A minibinder against a Knr4/Smi1-like domain-containing protein

A tryptophan set in a loop was the landmark of this site on the target, a Knr4/Smi1-like domain-containing protein. Nearby lay a second tryptophan on a helix, several aliphatic side chains and a scattering of acidic ones. The starting design was a helical minibinder of 76 residues.

Target sequence: MKKILKKISETAIKQGEFSFTPEQSEAKWLGNQPATLAEIEEAEARLGLTLPDDYKDFLLITNGFTTPNEHVDPSFSRINDVAFLKDVDPQLIEIWTENIELLDVAVKLARSIIVGGRDEEQYFLLIPPVIENADWEYWKFASWIPGEDPYEGLENYFINVLDFLKSA

Starting binder sequence: SMPALLPIIYIIYRKYGREEVKKMTEEELKEVVRETLEKQKERGVPSYLNSTEEDVERVAQYMIEGQKEEEERRRR

Folding the sequences together gives this model.
């Protein structure tokens, strides 16, 4: 994980196709300071959920991350800004619920937390399982582009981000 | 409004898949959009009861422009 995030950061800053802060450019780092265990535990208490280990491992590397191409690849928020999608964009859920053919998606959106893309074109959602020991789902989602961009985990997402940068 | 038409786009991509939609001509895409809107109208979905040919055109163009932007920013 950390190696991939460093490679994304260094590659994007070297290419110069996107704007970054002076601090990001000097540090060659698009992440932040790690989240503390206390910050993660506080967020779990606030959400009433146990977050998946994959996401907590990411937060212990960096509390949020700026992706180079925000139009395609949502940036990740700080843990304090993570919220249920239903509290951030209830209209999206209402519109999907109106369409019976999309109810399977609507119920997942209603359970999801938004961990990235809040002010961008695409959301990054973590969808808790209905069954306690089942896997969480990792979705890149936009209402005008199909929400079937699932990832097996965050490493797969960030590998995709890096591959895009290398192919630009 | 365009937000209410976004589910139509989502339904089309789920039914046909992204790759099959990319192969459609503009006229084929308009026909698929028209058929999808008519189906929702028949089901009585309030947002689509007064849909027009202008809505068909708007949705189709939105999808075409979205595909062009995605291709410019994605390499797969």
């Amino acid at each position: 994980m950390k190696k991939i995030l460093k490679k994304i950061s260094e590659t994007a800053i070297k290419q110069g196709e996107f704007s970054f802060t002076p601090e990001q450019s000097e540090a060659k780092w698009l992440g932040n300071q790690p989240a503390t265990l206390a910050e993660i535990e506080e967020a779990e208490a606030r959400l009433g959920l146990t977050l998946p280990d994959d996401y907590k491992d990411f937060l212990l590397i960096t509390n949020g991350f700026t992706t180079p191409n925000e139009h395609v690849d949502p940036s990740f928020s700080r843990i304090n800004d993570v919220a249920f999608l239903k509290d951030v964009d209830p209209q999206l859920i209402e519109i999907w619920t109106e369409n019976i053919e999309l109810l399977d998606v609507a119920v997942k959106l209603a359970r999801s937390i938004i961990v990235g893309g809040r002010d961008e074109e695409q959301y990054f959602l973590l969808i808790p399982p209905v069954i306690e020991n089942a896997d969480w789902e990792y979705w890149k989602f936009a209402s005008w582009i199909p929400g079937e961009d699932p990832y097996e985990g965050l490493e797969n997402y960030f590998i995709n981000v890096l591959d895009f940068l290398k192919s630009a | 409004s365009m937000p209410a038409l976004l589910p139509i786009i989502y339904i089309i991509y789920r039914k046909y898949g992204r790759e099959e939609v990319k192969k459609m001509t503009e006229e084929e895409l308009k026909e698929v959009v028209r058929e999808t809107l008519e189906k929702q109208k028949e089901r009585g979905v309030p947002s689509y009861l007064n849909s027009t040919e202008e809505d068909v055109e708007r949705v189709a163009q939105y999808m075409i422009e979205g595909q062009k932007e995605e291709e410019e920013r994605r390499r797969r």

The structures and the changes in binding were all computed, with nothing measured at the bench. Each mutant was made from the best design so far, the baseline, and compared with it.

The first mutant combined I11A and R14E in the binder's first helix. I11 had rested against the target's L102, while R14 had a salt bridge to the target's D104 and a hydrogen bond to the backbone of E101. Relative to the baseline, predicted affinity was sharply lowered. The mutant could not be placed on the target with any confidence. Shortening a hydrophobic side chain and putting a carboxylate beside an aspartate could each have hurt, but their effects could not be separated. Both mutations were dropped.

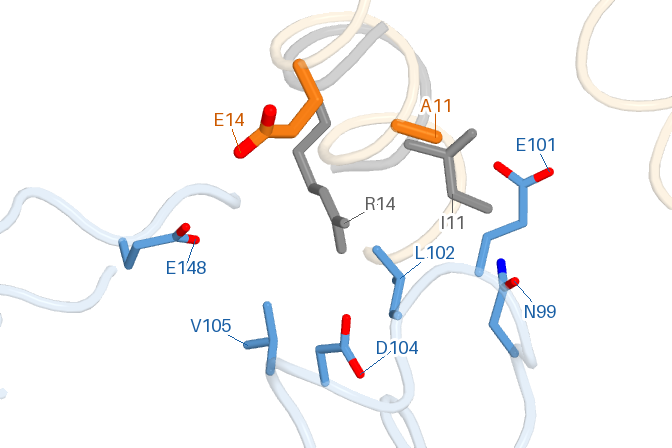
Binder mutations I11A and R14E near the target's E101, L102 and D104, with old side chains in gray, new ones in orange and target residues in blue. Each close-up shows one of several predicted models, with close polar atoms joined by dashes; the text follows the consensus of the predictions, so the two can differ.

Next came Y10W, R18F and E72A. The binder's Y10, in helix 1, had lain among the target's W96, L102, V105, F141, P146 and G147. R18, in helix 2, had touched the target's P146 and paired with D149, and E72, in helix 4, had no lasting contact. Once these mutations were introduced, the modelled interaction persisted about unaltered, and they were not kept. W10 retained the tyrosine's neighbors and hydrogen-bonded to the target backbone at A142 and S143, while F18 lost touch and A72 grazed the target's F164. Gains and losses may have cancelled.

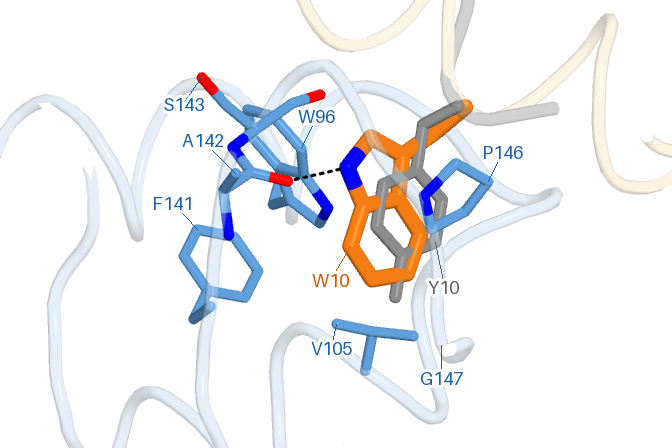
Binder mutation Y10W among the target's W96, F141, A142, S143 and P146.

V32I and Q40Y both fell in helix 3, where V32 had made no stable contact and Q40 had hydrogen-bonded to the target's E101. This mutant's predicted binding was weaker than that of the baseline, which stayed in place. Y40 still bonded to E101, but the binder's P7 lost the target's N99, and its R76 lost a salt bridge to D149. Those changes did not clearly explain the decline.

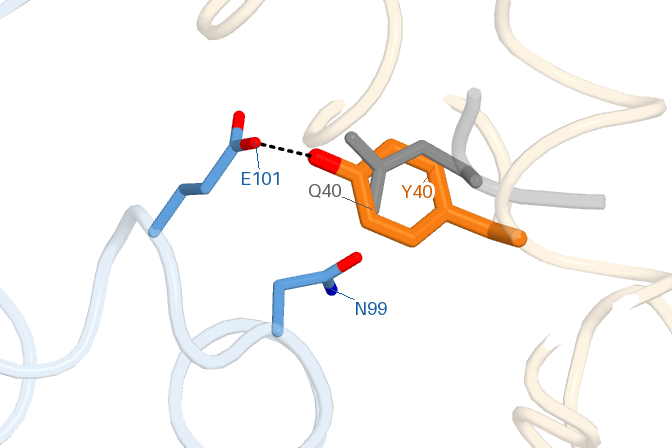
Binder mutation Q40Y beside the target's N99 and E101.

P3R replaced a proline early in helix 1 that had only brushed the target's I95. Predicted affinity was raised, and the mutant became the baseline. R3 formed a salt bridge with the target's D89, hydrogen-bonded to Q91 and lay against I95. Arginine probably suited this spot because its aliphatic stem could cover hydrophobic surface while its charged tip reached polar partners beyond.

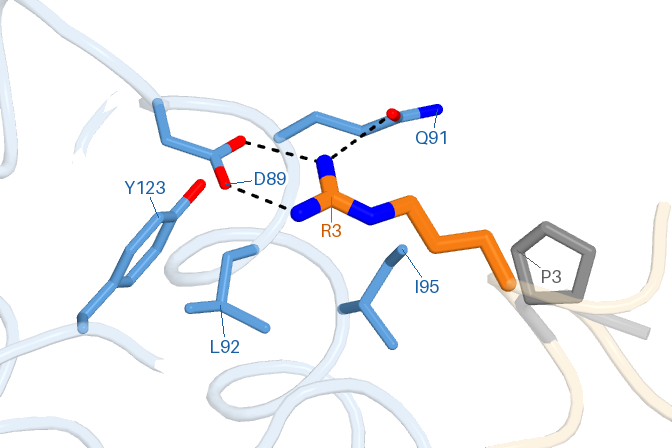
Binder mutation P3R with the target's D89, Q91 and I95.

With R3 in place, L6E, R18Y and R43N were made together. L6, in helix 1, had contacted the target's W96, S143 and P146, R18 had leaned on I145, and R43, in helix 3, had formed a salt bridge with E101. With these mutations in, the computed interaction stayed much as it was, and the baseline stood. E6 hydrogen-bonded to the target's S143 and touched W144, Y18 remained on I145, and N43 scarcely reached I100 and E101. The new hydrogen bond may have offset the lost ion pair, or neither may have mattered much.

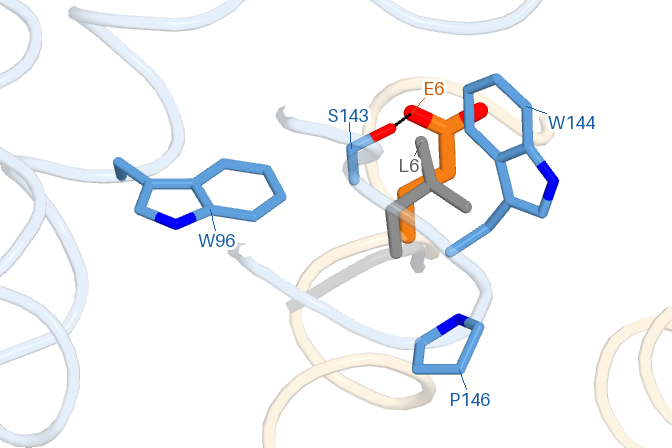
Binder mutation L6E near the target's W96, S143, W144 and P146.

R3I exchanged the arginine that had engaged the target's D89, Q91 and I95 for a branched hydrophobe. Predicted binding was far weaker than the baseline's, so the arginine stayed. No reliable bound arrangement emerged. Isoleucine could offer neither the salt bridge nor the side-chain hydrogen bond, but the original proline had lacked those too, so its shape may also have fitted poorly at the start of the helix.

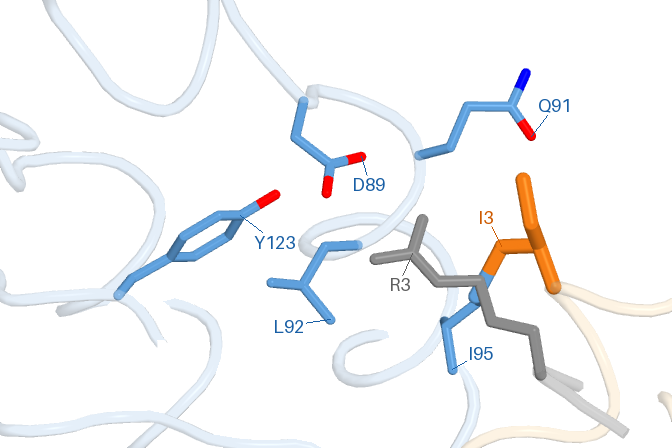
Binder mutation R3I with the target's D89, Q91 and I95.

R43S, on its own, shortened the side chain that had lain against the target's E101 and paired with its charge. Predicted affinity was neither appreciably raised nor lowered, and R43 was retained. S43 only skimmed the target's I100, while the binder's P46 settled against E98. The salt bridge from position 43 therefore seemed dispensable in this background.

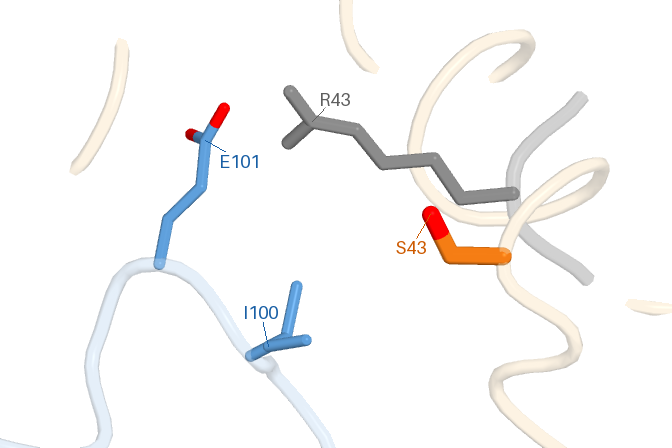
Binder mutation R43S beside the target's I100 and E101.

R3F put an aromatic ring where the arginine had met the target's D89, Q91 and I95. Once it was introduced, the modelled interaction weakened, and the mutation was discarded. F3 lay against the target's Q91, L92 and I95, but the salt bridge and hydrogen bond were gone. Nonpolar contact apparently could not make up for them.

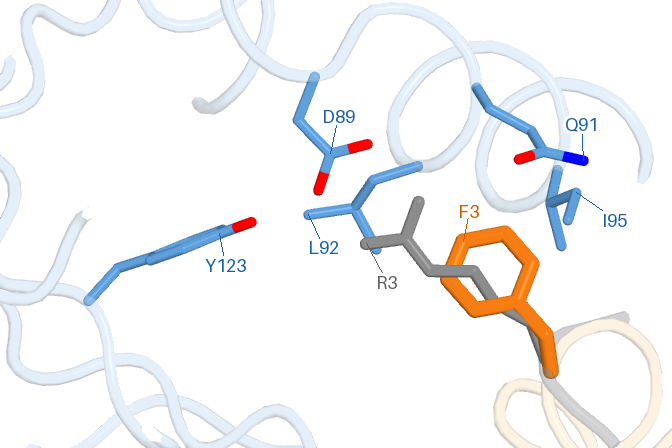
Binder mutation R3F with the target's D89, Q91, L92 and I95.

P7V altered a helix 1 proline that had sat against the target's I95 and W96. This mutant's computed binding was much weaker than that of the baseline, and it was set aside. V7 touched the same residues, yet the binder's L6 came away from the target's W96 and S143, and R18 from I145. A side chain branching so near the backbone may have propped the helix off the surface.

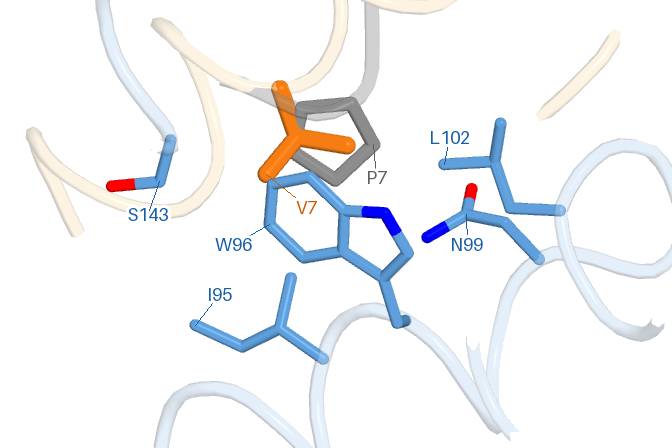
Binder mutation P7V near the target's I95, W96 and S143.

Another mutant joined R3L to E53D and E72K. R3 had held the target's D89, Q91 and I95, whereas neither glutamate, both in helix 4, had a persistent partner on the target. Predicted affinity was greatly lowered, and none of the mutations was kept. There was no trustworthy pose to inspect. The other substitutions at position 3 made loss of the arginine the likeliest cause, though the helix 4 mutations could have contributed.

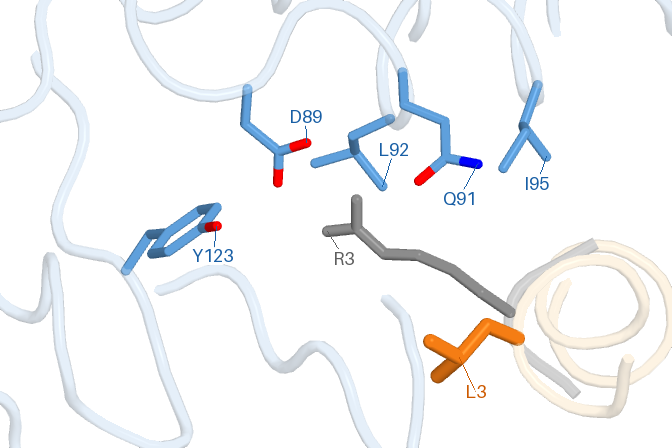
Binder mutation R3L, laid onto the earlier design's pose, with the target's D89, Q91 and I95.

P7N placed a polar amide where the proline had rested on the target's I95 and W96. With it, the predicted interaction weakened severely, leaving the baseline unchanged. N7 touched the target's I95 and L102 but no longer W96, while the binder's L6 lost S143 and R18 lost I145. As with valine, the neighbors were disturbed, which suggested a tight space. Partly burying an amide may have added to the cost.

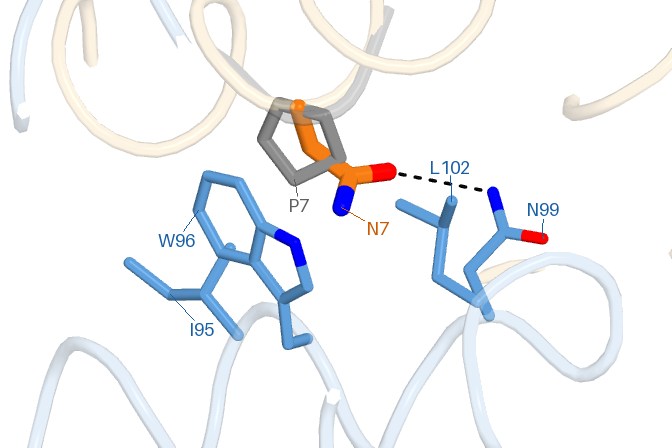
Binder mutation P7N near the target's I95, W96 and L102.

Q40K and G66K introduced lysines into helices 3 and 4. In this baseline Q40 had only glancing contact with the target's N99 and E101, as had G66 with W144. The mutant's predicted binding was stronger, and both mutations were carried forward. K40 hydrogen-bonded to the target's N99 and formed a salt bridge with E101, while K66 lay along W144 and paired with E121. The binder's I11 also gained contact with N99 and E101. Both lysines plausibly complemented the acidic surface, but neither was tested alone.

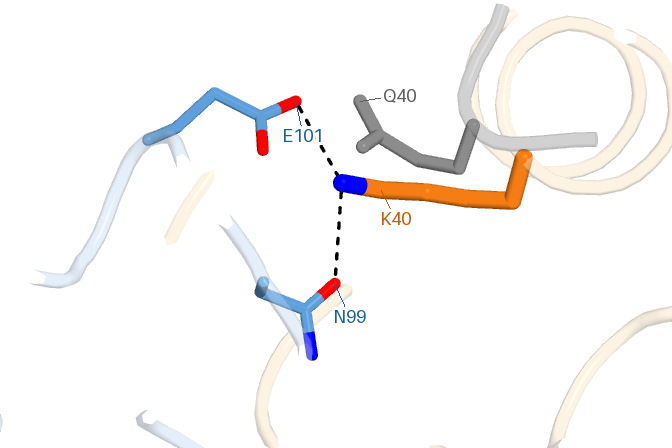
Binder mutation Q40K beside the target's N99 and E101.

L6Q, I9A and Y10F then changed helix 1. L6 had touched the target's W96 and S143, and I9 its W144. Y10 had been surrounded by the target's W96, L102, V105, F141, S143, I145 and P146, with a hydrogen bond to the backbone of G147. Relative to the baseline, computed affinity was raised, and all three were adopted. Q6 hydrogen-bonded to S143, and A9 still reached W144. F10 gave up the bond to G147 but stayed against W96, L102, I145 and P146, and its backbone now hydrogen-bonded to that of W144. The trimmed side chains may have let helix and loop fit more closely, though no single mutation could be credited.

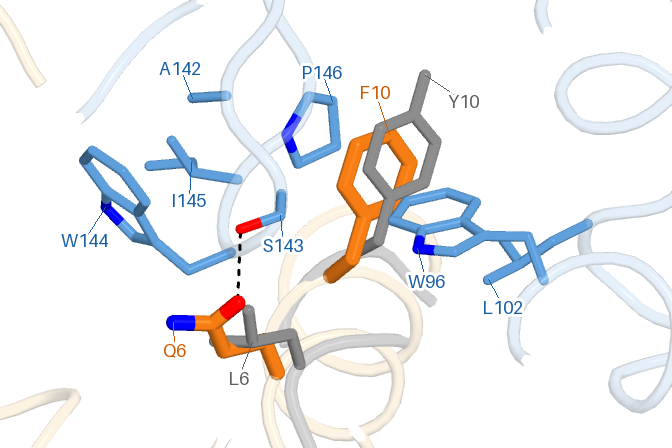
Binder mutations Y10F and L6Q among the target's W96, L102, S143, W144 and P146.

P7A substituted a methyl group for the proline ring lying on the target's I95 and W96. Once it was introduced, the modelled interaction strengthened, and this became the baseline. A7 sat against W96, while the binder's R3 lay along the target's Q91, L92 and I95, giving up its hydrogen bond to Q91. Alanine is compact and favors a helix, so it probably fitted a space that valine and asparagine had disturbed.

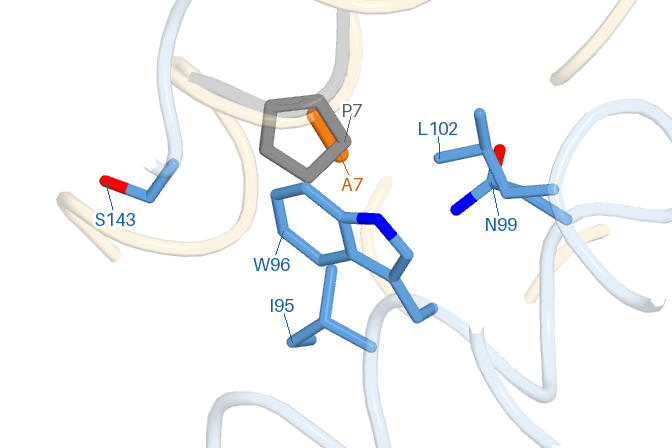
Binder mutation P7A near the target's I95 and W96.

R3H and K66A were made together. By now R3 had a salt bridge to the target's D89, contact with Q91, L92 and I95, and hydrogen bonds to Y123 and S143. K66 had paired with the target's E121 and touched W144. This mutant's predicted binding was weaker than the baseline's, and it was not kept. H3 hydrogen-bonded to D89 and A66 still touched W144, but both salt bridges were gone, and the binder's A9 and F10 lost W144. Either lost charge could have been responsible.

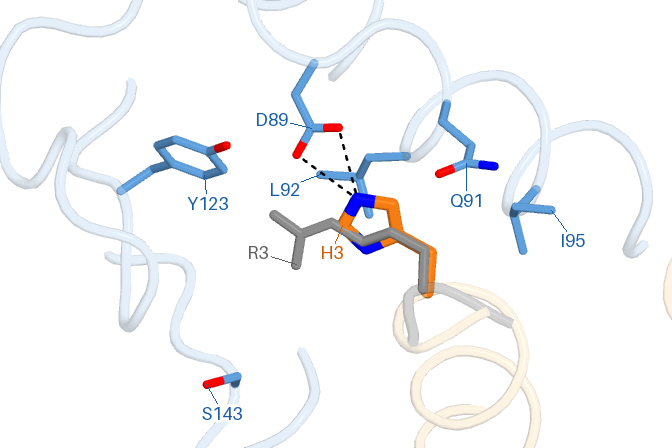
Binder mutation R3H with the target's D89, Q91, Y123 and S143.

The best design overall thus carried P3R, L6Q, P7A, I9A, Y10F, Q40K and G66K. It was predicted to bind far better than the starting design, with a confidently modelled interface.

Final binder sequence: SMRALQAIAFIIYRKYGREEVKKMTEEELKEVVRETLEKKKERGVPSYLNSTEEDVERVAQYMIEKQKEEEERRRR

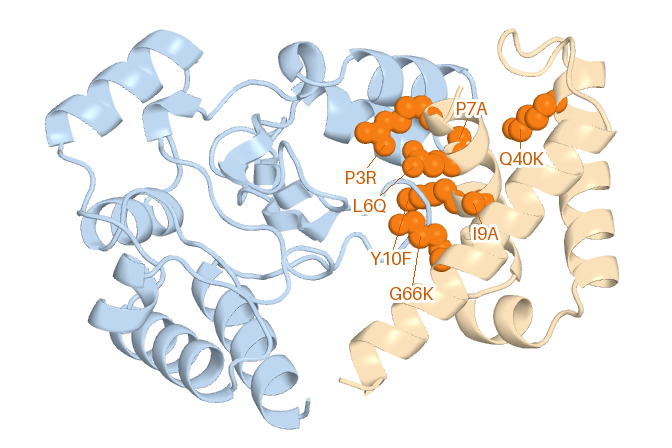
The whole final complex, with the target in pale blue, the binder in pale orange and side chains that differ from the start as orange spheres.

Against this target, the predictions favored a binder whose first helix carried most of the interface. They preferred arginine at position 3, reaching the target's D89, and a small alanine at 7, against W96. Position 10 suited an aromatic ring between the target's W96, L102 and the loop around W144, with phenylalanine doing best in the company of glutamine at 6 and alanine at 9. The hydrophobic I11 on the target's L102 and the basic R14 at D104 appeared worth keeping, though they were only changed together. From the other helices, the predictions favored lysines at 40 and 66 as a pair, facing the target's E101 and E121, while position 43 was tolerant. They disfavored hydrophobic replacements for R3, valine or asparagine at 7, and the combinations I11A with R14E, V32I with Q40Y, and R3H with K66A.